Designing a nanobody against a UPF0175 family protein

An arginine juts from a helix of the target, its long, positively charged side chain surrounded by leucines. Nearby lie an acidic loop and another helix bearing both positive and negative charges. This site belongs to a UPF0175 family protein from a candidate division KSB1 bacterium, and the binder is a 115-residue nanobody.

Target sequence, possibly a single domain: MIQPQPTHANTEIDALVRTGLYQNHDEVISDALRNLLLNNKALRLELAIELFRADEVSLGRAAEIAGIDRWEFQDILHQRHIPIIIEAESAEAMDRDIARFFSKEQ

Starting nanobody: QVQLVESGGALVQPGGSLRLSCAASGFSVMLTDVRWYRQAPGKEREWVAGMEPLEDVTSYEDSVKGRFTISRDDARNTVYLQMNSLKPEDTAVYYCNVELKGNYWGQGTQVTVSS

Predicted complex (target, then binder):
């Protein structure tokens, strides 16, 4: 029998689905990723930094993903020499984050 | 691209229940603070419920506490709002909302509670 492209992870995921505890691969992967990030604050931080660097999330959103306040997140970016671009569009995004925090309306 | 699609809105009698769905694409609901809002005719859009990323921390507007439950299916990238003990004052268009680089909203789903 030919298995799907084998990695060690694929073999274990297949076995977990066979136990009936998960319906499919996506369920296993999602649960694993969630647990990994919940139990590894350093990895949560690295993920947040990468999402911010890739311009996928705002500064405020990245700090939330990392589970720390925005000021602390900015300090970490500064220590790592990661630029924080404060352009009109970026400033507008940060302003919307602040407004959401205080108003709970948008 | 980022997209949110609400569904499940209906006409129900007072005391009834509904489950709303918000199917998301272009981002991970697991990593996002996802929120439900509602807007009744002639009123401002108001926050109803929210769920923090990764953790099962939820929050609710006072008038819906104990009746509404927000939940998330990370594998299906979908957020739910279970609404029980519905009242006429719950009548509104319900929207899901996320903030990434900006605010994203779905088109909304109509919930009508009337006898």

All structures and outcomes here come from computation, and none has been measured in an experiment. Residues are numbered sequentially along each chain, with no antibody numbering scheme. Each step makes one substitution in the working design, the best nanobody so far, and is compared with it.

1. Asp33Arg reverses a charge in CDR1, where the aspartate sits close to the target's like-charged Glu64. Predicted binding is about the same, and the aspartate stays. The pose shifts and the arginine forms a salt bridge with Glu64, but it also lies near the target's Arg61, while the binder's Glu52 approaches Glu64. The new repulsions may cancel the gain.

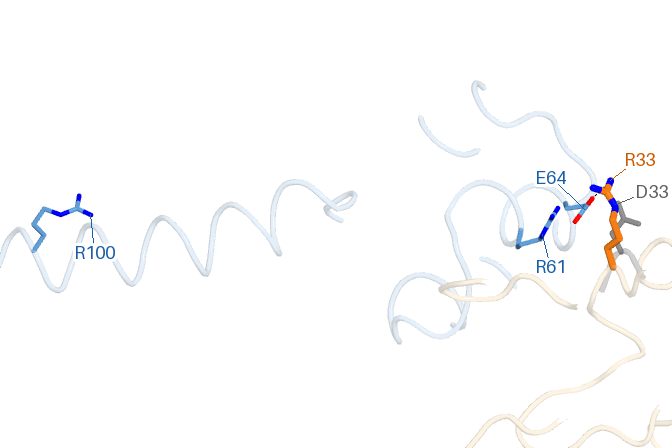
Asp33Arg with target Arg61, Glu64 and Arg100, showing the old side chain in gray, the new one in orange and the target's residues in blue. The close-ups each come from a single predicted structure, whose polar contacts are dashed; some don't hold up in repeat predictions, and the text doesn't count them.

2. Met30Arg replaces a CDR1 methionine that rests against the target's Leu33 and Arg34. Binding is predicted to be weaker, so the methionine remains. The variant has no reliable pose, but a positive charge plausibly fits badly between a leucine and another arginine.

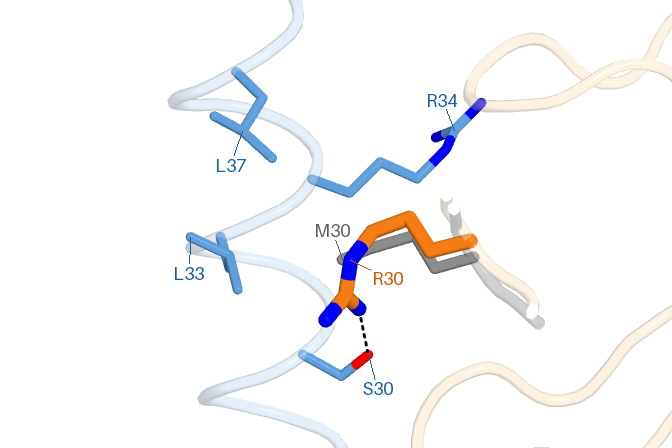
Met30Arg with target Ser30, Leu33, Arg34 and Leu37.

3. Glu55Asp shortens a CDR2 side chain that lies against the target's Leu38. Predicted binding hardly moves, and the glutamate is retained. The aspartate only grazes Leu38, and the binder's Asp56 loses its salt bridge to target Arg34. Neither contact appears essential.

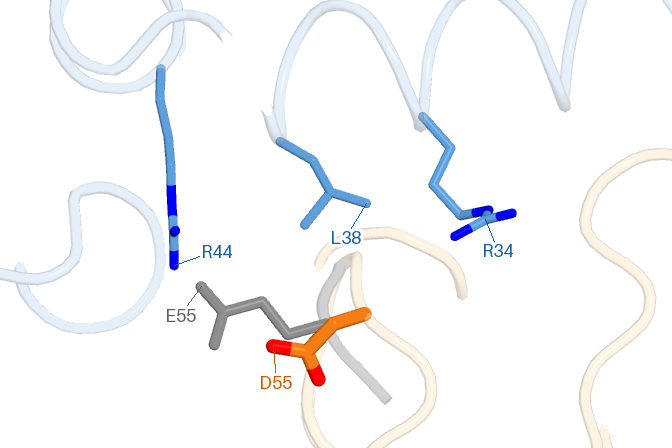
Glu55Asp with target Arg34, Leu38 and Arg44.

4. Lys101Asp flips the charge of a CDR3 lysine that lies along the target's Asp55, Glu56 and Val57 and forms a salt bridge with Asp55. The result is weaker predicted binding, and the lysine stays. No dependable pose emerges, though an aspartate would probably be repelled by this acidic loop.

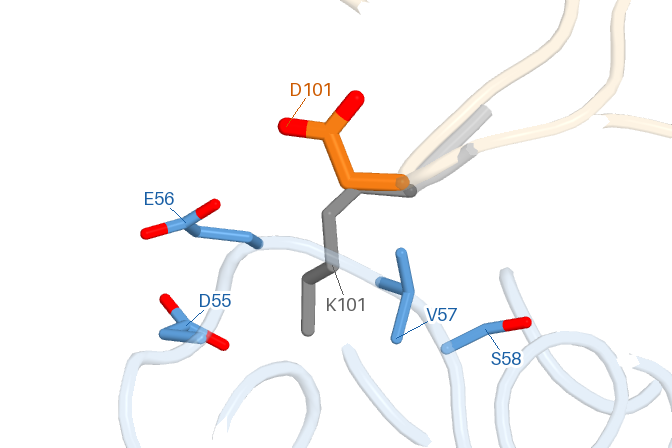
Lys101Asp, laid onto the earlier design's pose, with target Asp55, Glu56, Val57 and Ser58.

5. Asn103Leu puts a hydrophobic side chain at a CDR3 position with no consistent target contact. Predicted binding holds level, and the substitution is dropped. The leucine finds no steady partner either, so it probably has nothing to bury itself against.

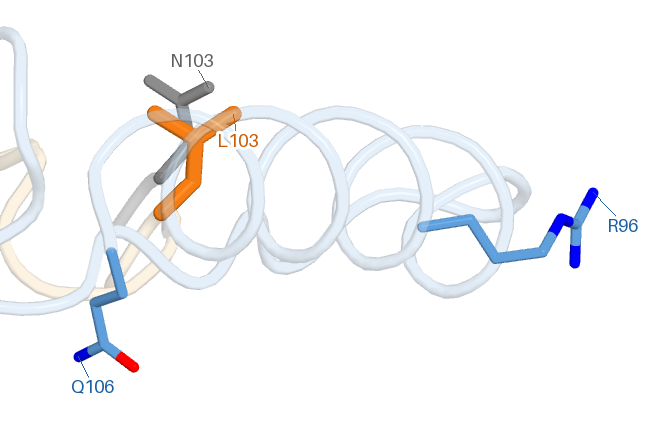
Asn103Leu with target Arg96 and Gln106.

6. Gly102Asp adds a negative charge in CDR3, where the glycine makes no lasting contact with the target. There is no real change in predicted binding, and the glycine stays. The aspartate also remains unpaired, suggesting that this position lies outside the interface.

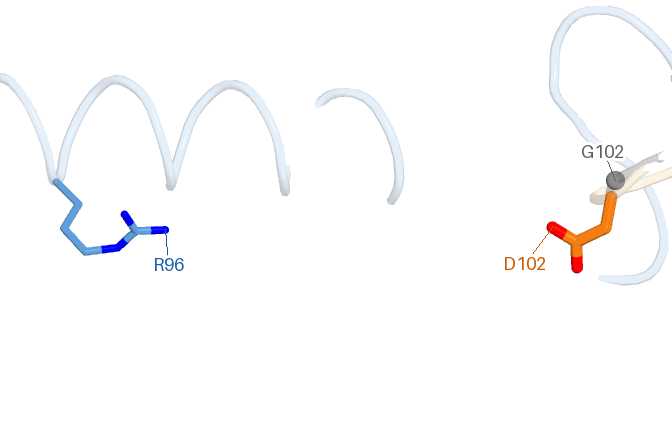
Gly102Asp with target Arg96.

7. Leu100Thr alters a CDR3 residue whose backbone hydrogen-bonds to the target's Ser58. The two versions are predicted to bind about equally, so the leucine is kept. Threonine preserves the same bonding, which fits an interaction carried by the main chain.

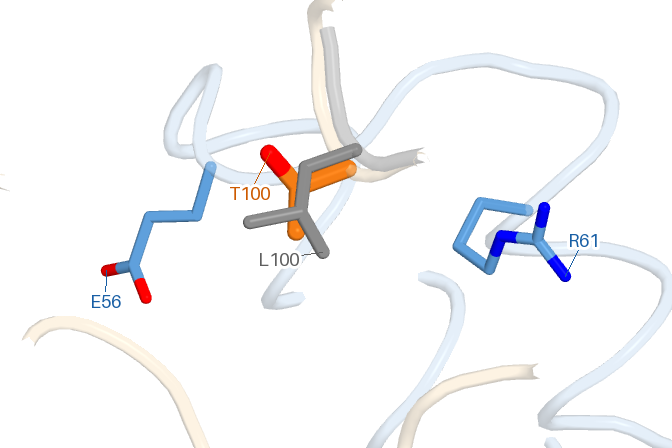
Leu100Thr with target Glu56 and Arg61.

8. Pro53Glu replaces a CDR2 proline that just brushes the target's Arg61 and Glu64. Predicted binding is essentially unchanged, and the proline stays. The glutamate forms a salt bridge with Arg61 but sits near the like-charged Glu64, and the binder's Asp56 lets go of target Arg34. Gains and losses may balance.

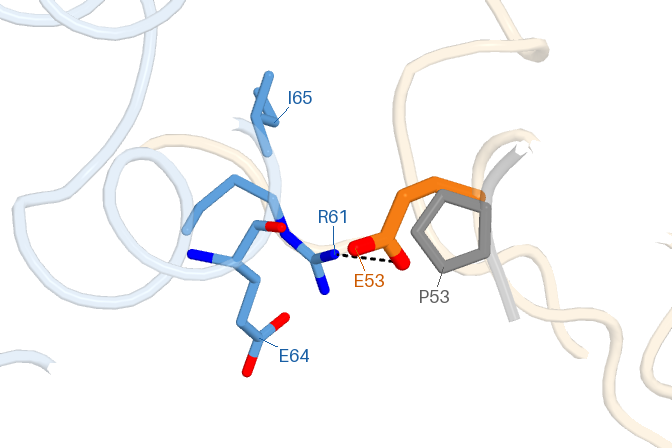
Pro53Glu with target Arg61, Glu64 and Ile65.

9. Asn103Ser tries a smaller polar residue in place of the CDR3 asparagine, which has no steady partner. Binding is expected to be much the same, and the serine is not adopted. It makes only glancing contact with the target's Arg96. Together with the leucine result, this suggests a permissive position.

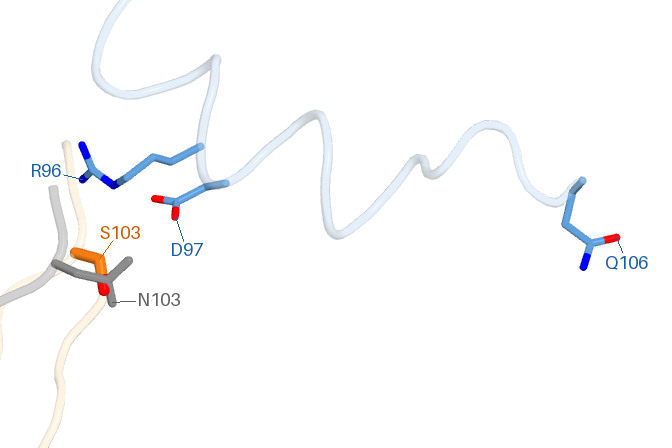
Asn103Ser with target Arg96, Asp97 and Gln106.

10. Asp33Trp swaps the CDR1 aspartate near the target's Glu64 for a large, neutral aromatic. Predicted binding is no different to speak of, so the working design stands. The tryptophan hydrogen-bonds to Glu64 in place of the repulsion. That looks favorable, and the contacts do not explain the lack of a gain.

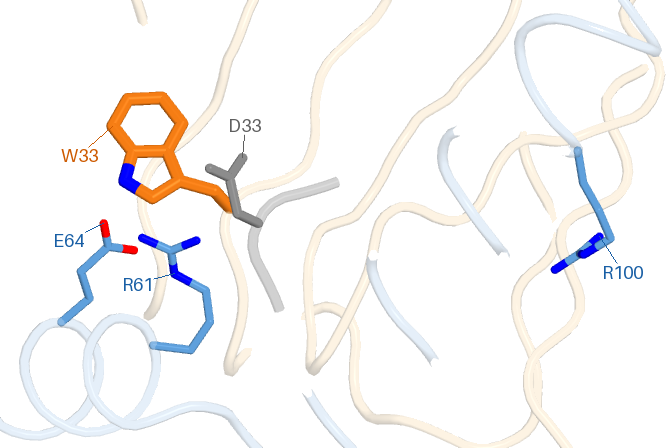
Asp33Trp with target Arg61, Glu64 and Arg100.

11. Thr32Asp charges a CDR1 position that lightly touches the target's Arg61. Predicted binding comes out weaker, and the threonine stays. The variant cannot be placed with confidence, so the cause is unclear. A nearby arginine is evidently no guarantee that an acid will help.

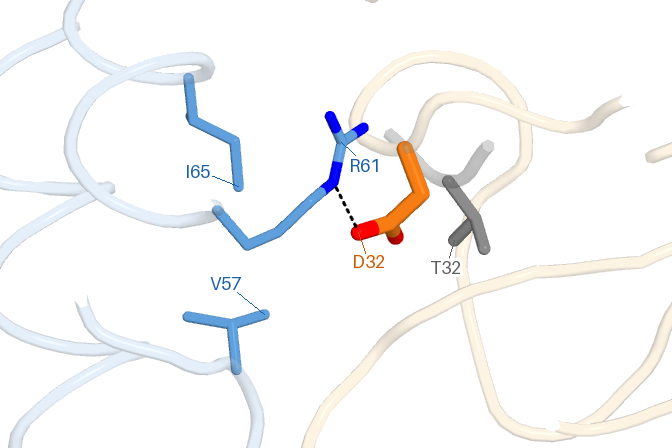
Thr32Asp with target Val57, Arg61 and Ile65.

12. Pro53Gln offers a neutral amide where the CDR2 proline skims the target's Arg61 and Glu64. The prediction is for similar binding, and the proline is retained. Glutamine hydrogen-bonds to Arg61 and to the backbone of Glu64. As with glutamate, the new polar contacts may only repay the cost of shedding water and losing proline's rigidity.

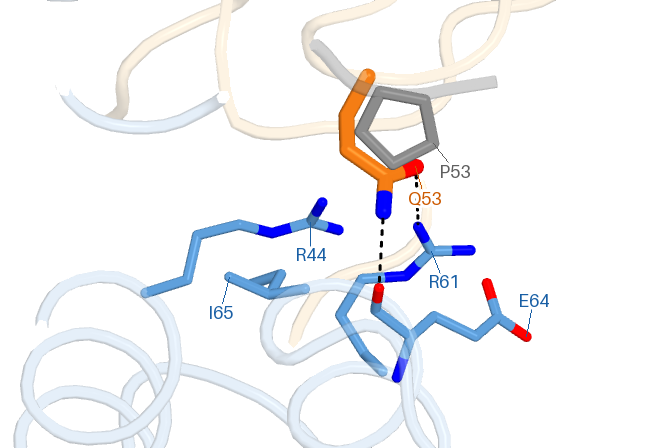
Pro53Gln with target Arg44, Arg61, Glu64 and Ile65.

13. Asp56Gly removes a CDR2 side chain that forms a salt bridge with the target's Arg34. Predicted binding is stronger, and Gly56 enters the working design. The glycine has no steady target contact, so the contacts do not account for the gain. The bridge already looked dispensable in steps 3 and 8, and glycine may let the loop settle more comfortably.

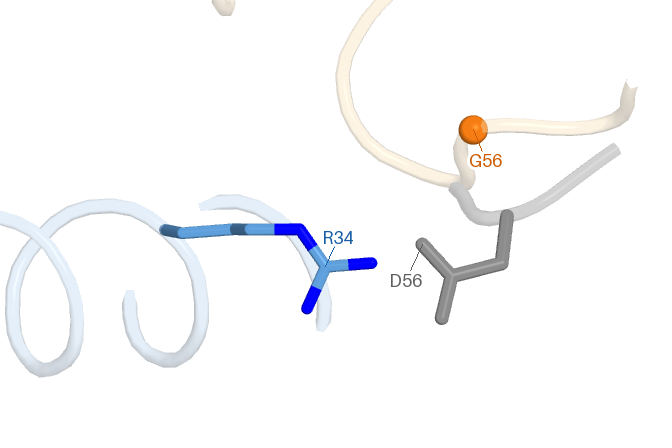
Asp56Gly with target Arg34.

14. Leu100Tyr puts an aromatic ring on the CDR3 residue whose backbone bonds to the target's Ser58. This variant is predicted to bind more weakly and is set aside. The tyrosine lies against target Glu56 and Val57 and hydrogen-bonds to the Glu56 backbone, while the binder's Glu99 gains a salt bridge to target Arg61. However, the Ser58 bonds disappear, and the binder's Lys101 loses its bridge to target Asp55 and its contact with Val57. The ring probably displaces a loop arrangement that leucine and threonine both allow.

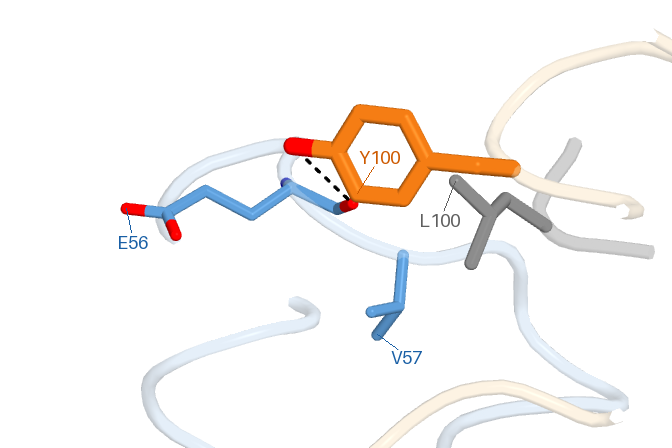
Leu100Tyr with target Glu56 and Val57.

15. Leu31Trp enlarges a CDR1 leucine nestled against the target's Leu47 and Ile65. Predicted binding is weaker, so the leucine stays. The tryptophan keeps Ile65 and reaches target Leu51 and Val57, but leaves Leu47. The binder's Met30 picks up target Ser30, while its Pro53 comes away from Glu64. The ring may be too bulky to sit where leucine does.

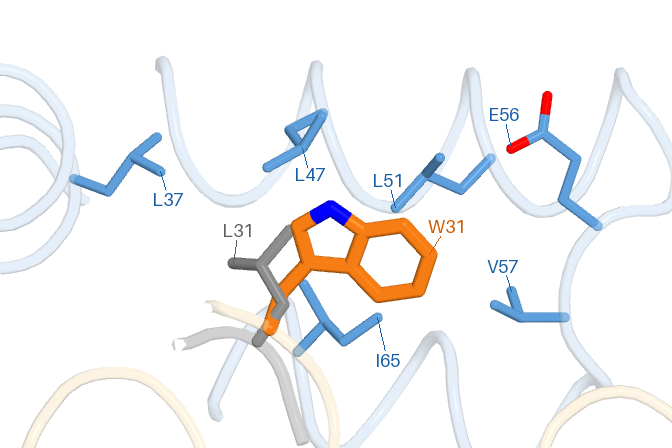
Leu31Trp with target Leu37, Leu47, Leu51, Glu56, Val57 and Ile65.

16. Asp33Arg is tried with Gly56 now in place, again replacing the aspartate beside the target's Glu64. This time predicted binding is stronger, and Arg33 is carried forward. The pose shifts, and the arginine lies against Glu64 and forms salt bridges with both Glu64 and target Glu105. The binder's Glu99 pairs with target Arg61, and the binder's Arg35 is no longer close to that like charge. This better matching of charges is the likely benefit. Since the same substitution was neutral in step 1, its value seems to depend on the rest of the design.

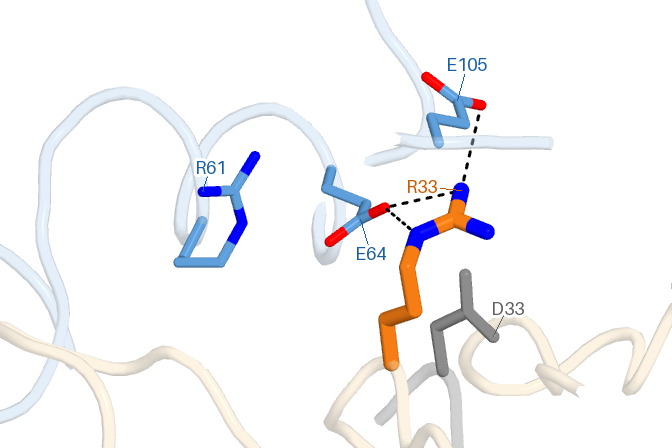
Asp33Arg with target Arg61, Glu64 and Glu105.

17. Leu54Phe changes a CDR2 leucine that sits against the target's Arg34, Leu37 and Arg44, with its backbone hydrogen-bonded to Arg34. Predicted binding is far weaker, and the leucine is kept. The phenylalanine touches target Leu37, Leu38, Arg44 and Ile65, but the backbone bond is gone. In CDR1, Met30 parts from target Leu33, Leu31 from target Leu47, and Arg33 no longer rests on Glu64. A new salt bridge from the binder's Asp74 to Arg34 does not compensate. The ring probably pries the neighboring contacts apart.

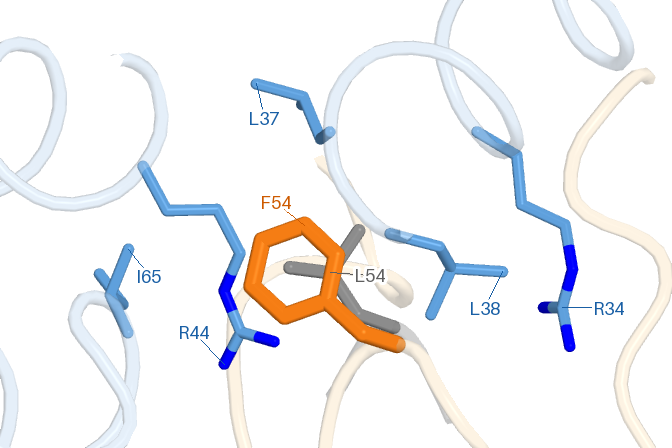
Leu54Phe with target Arg34, Leu37, Leu38, Arg44 and Ile65.

18. Thr32Ser trims a methyl group from a CDR1 residue that now has no steady target contact. The outcome is stronger predicted binding, and Ser32 joins the working design. Serine has no steady contact either, and the binder's Leu54 stops packing against target Arg34, so the contacts leave the gain unexplained. Given the aspartate result, a small neutral residue may simply suit the loop.

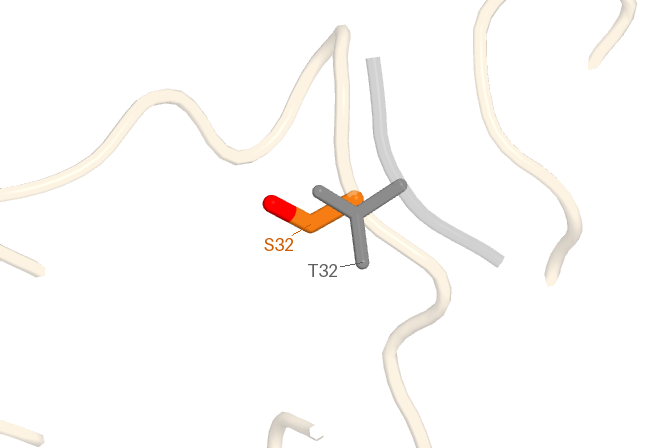
Thr32Ser, with no target residue close enough to be drawn.

The best design overall carries Thr32Ser, Asp33Arg and Asp56Gly. Its predicted binding is far stronger than that of the starting nanobody, and its modelled interface is moderately confident.

Final nanobody: QVQLVESGGALVQPGGSLRLSCAASGFSVMLSRVRWYRQAPGKEREWVAGMEPLEGVTSYEDSVKGRFTISRDDARNTVYLQMNSLKPEDTAVYYCNVELKGNYWGQGTQVTVSS

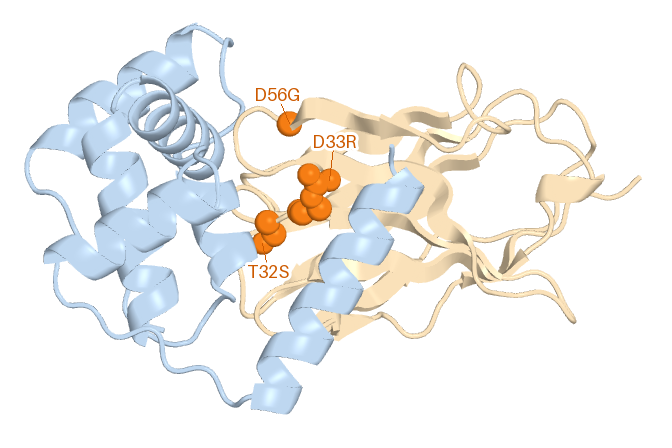
The whole final complex, with the target in pale blue, the binder in pale orange and the side chains that differ from the start as orange spheres.

Against the target's hydrophobic helical surface, the predictions favor medium-sized, nonaromatic side chains. The binder's Met30 meets Leu33 and Arg34, its Leu31 meets Leu47, and its Leu54 meets Leu37 and Arg44 while offering a backbone hydrogen bond to Arg34. Along the acidic loop, they favor a positive Lys101 facing target Asp55, and a modest side chain at binder position 100 that leaves the backbone free to bond with target Ser58.

In the final model, the remaining charges interlock: the binder's Arg33 pairs with target Glu64 and Glu105, its Arg35 with Glu105, its Glu99 with Arg61, and its Glu55 with Arg44. Small neutral residues are favored at binder positions 32 and 56, while the substitutions tried at 53, 102 and 103 make little difference. The predictions argue against aromatic rings at binder positions 31, 54 and 100, arginine at 30, and aspartate at 32 or 101.